The target was acylphosphatase.

Target sequence: MARTVRVHLIIHGLVQGVWYRKHAAEEARRSGLAGYVRNLPDGSVEAEAEGEPDAVDRFVQWCGKGPPLARVQQVQVSPRPVIGQAGFAVVR

Starting nanobody, numbered sequentially along the chain: QLQLVESGGGLVQAGGSLRLSCTASGSTDYSGWFRQGPGKEREFVAYINGLTGSIYYADSVKGRFTISRDNAKNTLYLQMNSLKSEDTAVYYCAAARDRDDGKPVWGKGTRVTVSS

All structures, and all gains, losses or unchanged levels of binding, were estimated by computation rather than measured.

## Trial 1: Position 104

Mutating the binder's proline 104 to alanine was predicted to diminish binding sharply. Pro104 had rested against target Trp19 and Leu69, and the variant could not be placed reliably. The ring may have supplied both nonpolar contact and loop rigidity.

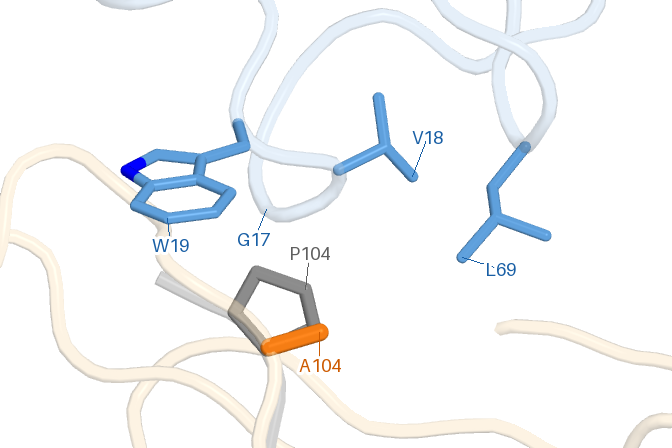
Proline 104 (gray) to alanine (orange), with target Trp19 and Leu69 among the residues in blue. Each close-up shows one of several predicted models, with close polar atoms joined by dashes; the discussion ignores those that don't recur across predictions.

## Trial 2: Positions 99 and 103

Together, arginine 99 to serine and lysine 103 to isoleucine diminished predicted binding. Position 99, previously without a stable partner, grazed target Arg92, while Ile103 preserved contact with target Trp19. Binder Asp98 gained a backbone hydrogen bond to Arg92, but Pro104 lost target Leu69, a possible cost of either mutation.

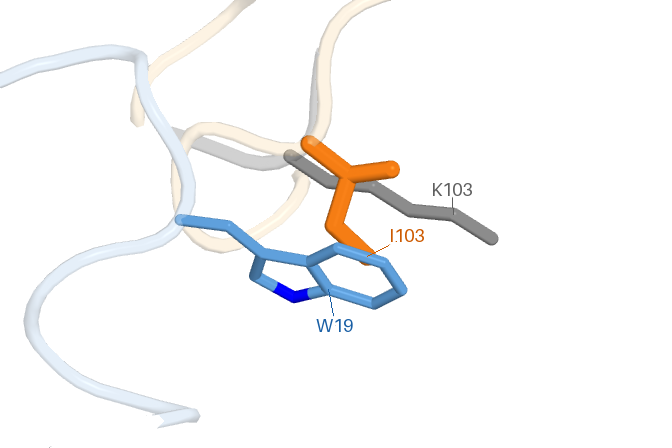
Lysine 103 to isoleucine, beside target Trp19.

## Trial 3: Positions 30 and 99

Changing tyrosine 30 to asparagine and arginine 99 to tyrosine greatly diminished predicted binding. No dependable complex emerged. Tyr30 had covered target Gln16 and Gly17 whereas Arg99 lacked a lasting contact, making the loss of Tyr30 a plausible but unisolated cause.

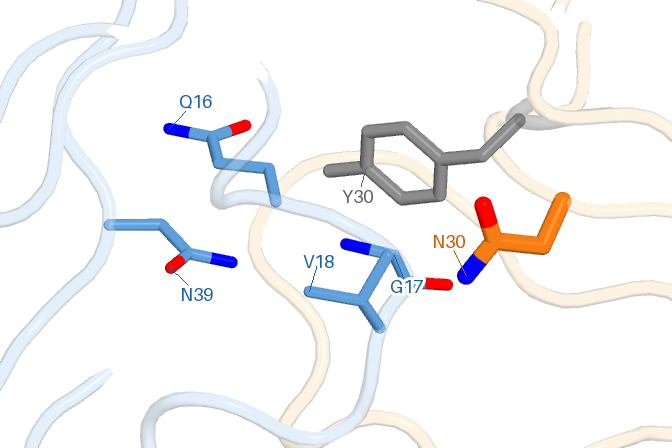
Tyrosine 30 to asparagine, near target Gln16 and Gly17.

## Trial 4: Positions 56 and 98

Tyrosine 56 to phenylalanine, with aspartate 98 to glutamate, was predicted to boost binding. Phe56 gave up a hydrogen bond to the target's Gly13 backbone and contact with Gln73, lying against Gly13 and Leu14. Glu98 retained the salt bridge to target Arg21 and hydrogen bond to Asn39. Either nonpolar packing or the longer acid's reach could have helped. This variant replaced the starting design as the template for further mutations.

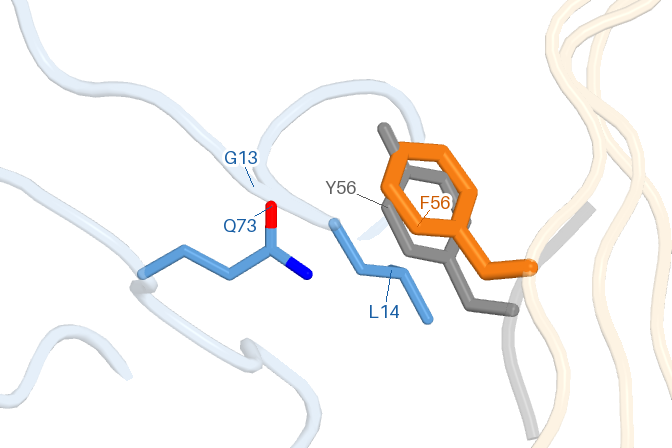
Tyrosine 56 to phenylalanine, with target Gly13, Leu14 and Gln73.

## Trial 5: Positions 98 and 100

Predicted binding was much diminished by glutamate 98 to glutamine plus aspartate 100 to valine. The binder's placement became uncertain. Neutral glutamine could not reproduce the salt bridge to target Arg21, although Asp100, despite having no regular target partner, might also have supported the loop.

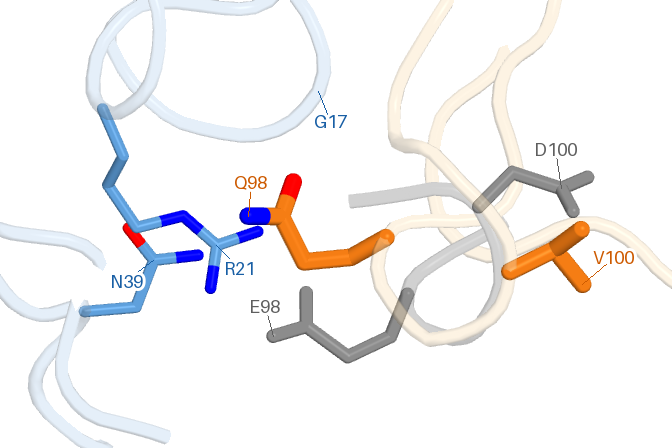
Glutamate 98 to glutamine and aspartate 100 to valine, overlaid on the earlier pose near target Arg21 and Asn39.

## Trial 6: Positions 52 and 99

Combining threonine 52 to valine with arginine 99 to aspartate boosted predicted binding, and both entered the template. Thr52 had only skimmed target Pro41, Asp42 and Gly43, whereas Val52 settled against Asp42. Binder Tyr47 also gained a hydrogen bond to the target's Gly17 backbone. Position 99 remained unengaged, so closer packing offered one explanation, without excluding an effect of the charge reversal.

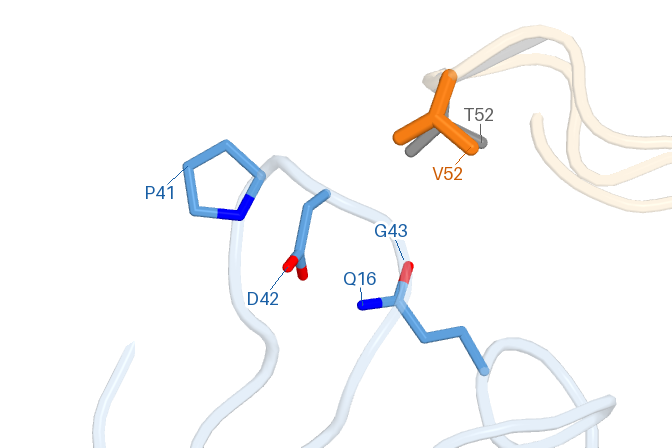
Threonine 52 to valine, beside target Pro41, Asp42 and Gly43.

## Trial 7: Positions 52 and 56

Returning valine 52 to threonine and phenylalanine 56 to tyrosine was predicted to diminish binding. Tyr56 recovered its hydrogen bond to target Gly13, but this apparently did not offset looser contact with target Asp42, lost packing against Leu14 and loss of the bond to Gly17.

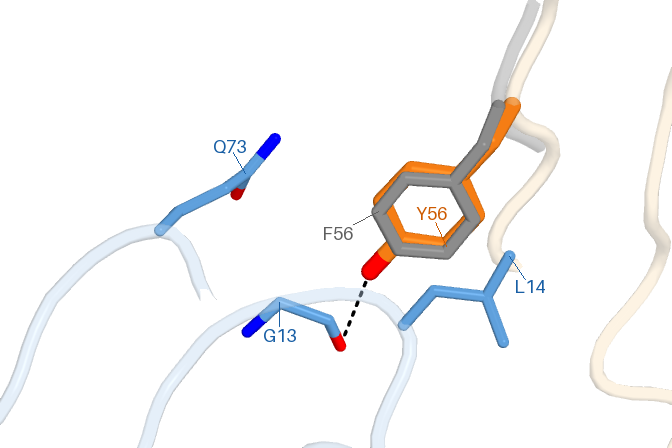
Phenylalanine 56 to tyrosine, with target Gly13, Leu14 and Gln73.

## Trial 8: Positions 56 and 103

Pairing phenylalanine 56 to tyrosine with lysine 103 to isoleucine strongly diminished predicted binding. Tyr56 exchanged target Leu14 for Gln73 and a hydrogen bond to Gly13, while binder Tyr47 lost its bond to target Gly17. Ile103 still met target Trp19, leaving its share of the decline unclear.

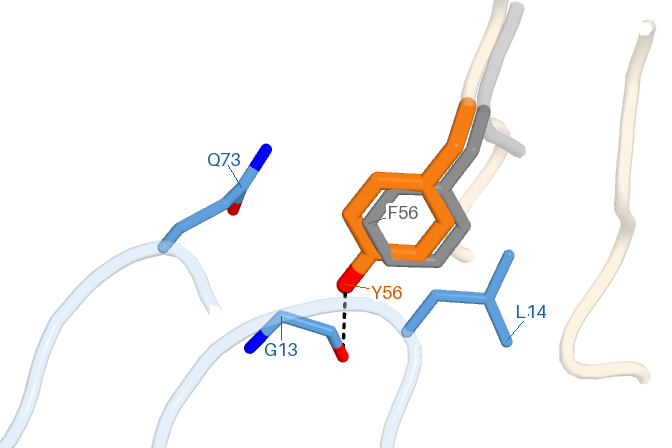
Phenylalanine 56 to tyrosine, near target Gly13, Leu14 and Gln73.

## Trial 9: Positions 102 and 103

Glycine 102 to alanine and lysine 103 to leucine were jointly predicted to diminish binding severely. Gly102 had formed backbone hydrogen bonds with target Val18 and Trp19, and Ala102 kept only the latter. Leu103 stayed against Trp19, but binder Tyr47 and Ala96 lost contacts with target Gly17, as did Pro104 with target Leu69. These scattered losses suggested a displaced loop, perhaps because it needed glycine's conformational freedom.

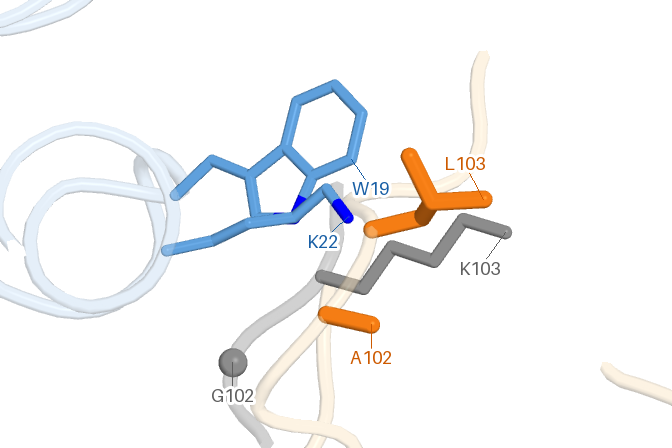
Glycine 102 to alanine and lysine 103 to leucine near target Trp19 and Lys22, with the old binder overlaid on the new pose.

## Trial 10: Position 47

Mutation of tyrosine 47 to aspartate greatly diminished predicted binding. Tyr47 had contacted target Leu14 and hydrogen-bonded to the Gly17 backbone, whereas the variant found no convincing orientation. A short, charged side chain probably suited this nonpolar surface poorly.

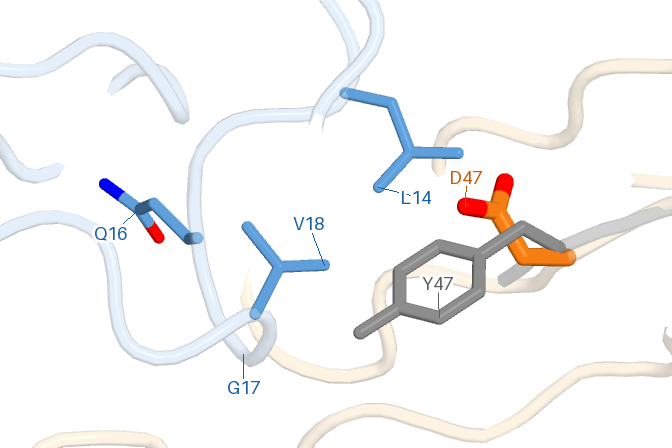
Tyrosine 47 to aspartate, overlaid on the earlier pose near target Leu14, Gly17 and Val18.

## Trial 11: Position 101

Changing aspartate 101 to threonine was predicted to diminish binding steeply. A salt bridge with target Arg92 gave way to a glancing contact with Trp19, and binder Tyr47 lost its bond to target Gly17. The negative charge therefore appeared valuable here.

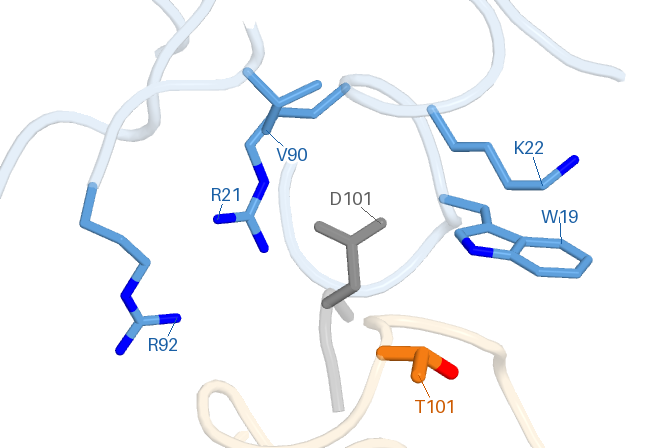
Aspartate 101 to threonine, with target Trp19, Arg21 and Arg92.

## Trial 12: Positions 52 and 99

With valine 52 to glycine and aspartate 99 to glutamate, predicted binding diminished. Gly52 lost the packing against target Asp42 and merely brushed Pro41. Neither acid at position 99 engaged the target consistently, so removal of the valine side chain seemed the likelier cause.

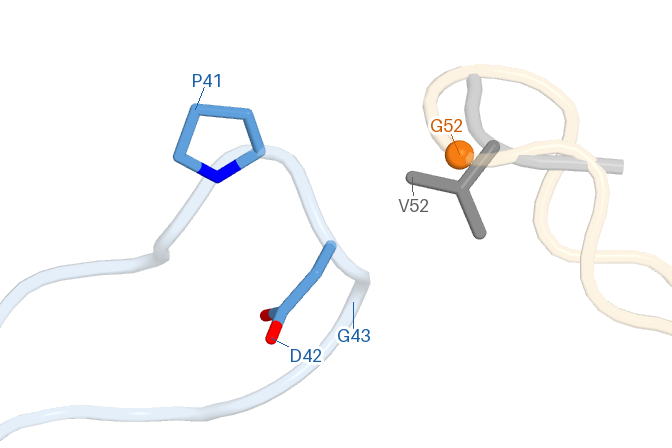
Valine 52 to glycine, beside target Pro41, Asp42 and Gly43.

## Trial 13: Position 47

Mutation of tyrosine 47 to phenylalanine boosted predicted binding and was carried into the template. The ring lost its hydrogen bond to target Gly17 but kept Leu14 and gained Val18. Taken with the aspartate variant, this suggested that nonpolar packing mattered more here than the hydroxyl.

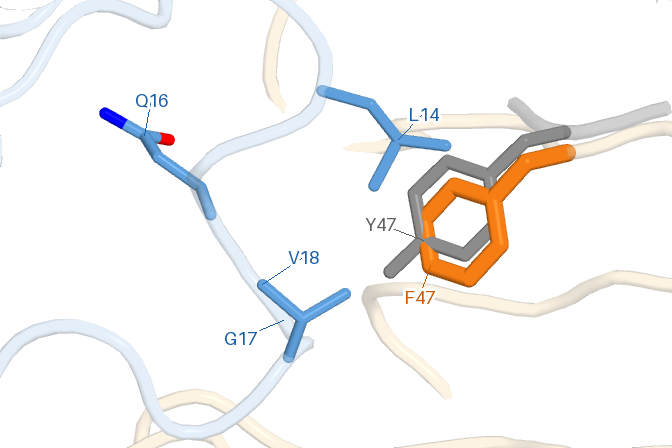
Tyrosine 47 to phenylalanine, with target Leu14, Gly17 and Val18.

## Trial 14: Position 56

Converting phenylalanine 56 to asparagine was predicted to diminish binding drastically. Phe56 had lain against target Gly13 and Leu14, while Asn56 held no persistent contact, presumably being too small and polar to cover that patch.

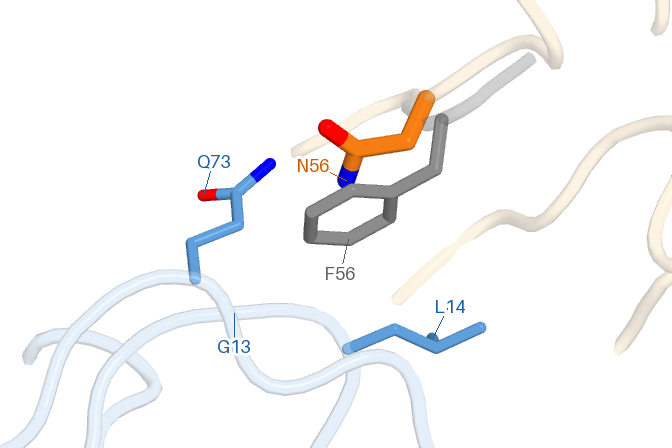
Phenylalanine 56 to asparagine, near target Gly13, Leu14 and Gln73.

## Trial 15: Positions 30 and 102

Tyrosine 30 to serine, alongside glycine 102 to tryptophan, sharply diminished predicted binding. The complex could not be modelled with confidence. Serine removed the ring that had covered target Gln16 and Gly17, and bulky tryptophan may have obstructed backbone pairing with target Trp19, but the effects were not separated.

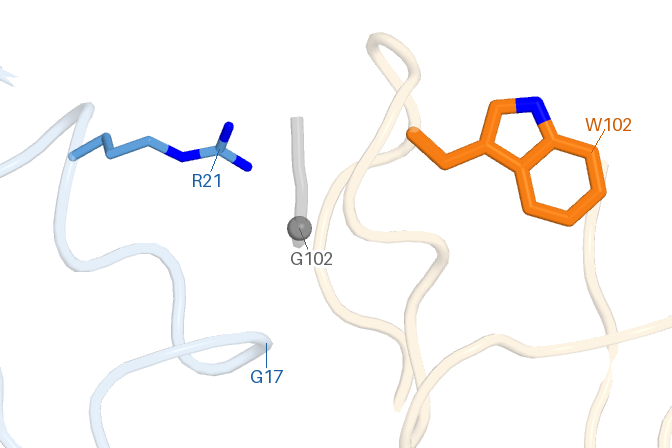
Glycine 102 to tryptophan, overlaid on the earlier pose near target Gly17 and Arg21.

## Trial 16: Positions 47 and 56

Returning phenylalanine 47 to tyrosine and phenylalanine 56 to tyrosine diminished predicted binding. The tyrosines hydrogen-bonded to the target backbone at Gln16 and Gly13, respectively, but Tyr47 lost target Val18 and Tyr56 lost target Leu14. The bonds may not have repaid the lost packing and the cost of removing water from the hydroxyls.

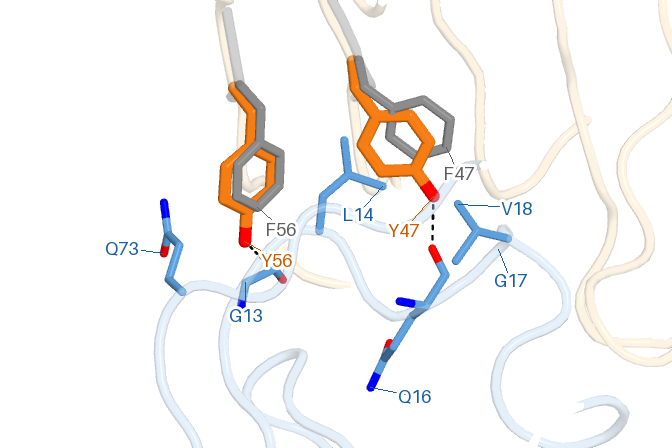
Phenylalanines 47 and 56 to tyrosine, with target Gly13, Leu14, Gln16 and Val18.

## The resulting design

The template from trial 13 was best overall, with far stronger predicted binding than the start. It carried tyrosine 47 to phenylalanine, threonine 52 to valine, tyrosine 56 to phenylalanine, aspartate 98 to glutamate and arginine 99 to aspartate.

Final sequence: QLQLVESGGGLVQAGGSLRLSCTASGSTDYSGWFRQGPGKEREFVAFINGLVGSIFYADSVKGRFTISRDNAKNTLYLQMNSLKSEDTAVYYCAAAREDDDGKPVWGKGTRVTVSS

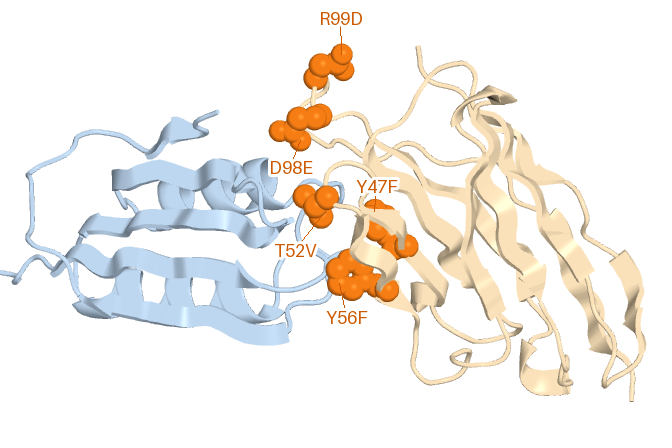
The final complex, with the target pale blue, the binder pale orange and the mutated side chains as orange spheres.

The predictions favored nonpolar aromatic rings at binder positions 47 and 56, around target Gly13, Leu14 and Val18, and proline at 104 against target Trp19 and Leu69. They also favored aspartate at 101, although in the final model it made a backbone hydrogen bond to target Arg21 in place of its earlier salt bridge.

Paired mutations gave less direct support for an acid at 98 facing target Arg21, valine at 52 against target Asp42, tyrosine at 30 over target Gln16 and Gly17, and glycine at 102 and lysine at 103 beside target Trp19. Binder Phe34, Phe44, Asn49, Ala96 and Trp106 also made contacts but went untested. The changes to avoid, by these predictions, were replacing interface rings with small side chains, neutralizing the contacting acids, enlarging Gly102, and trading nonpolar packing for hydroxyl hydrogen bonds.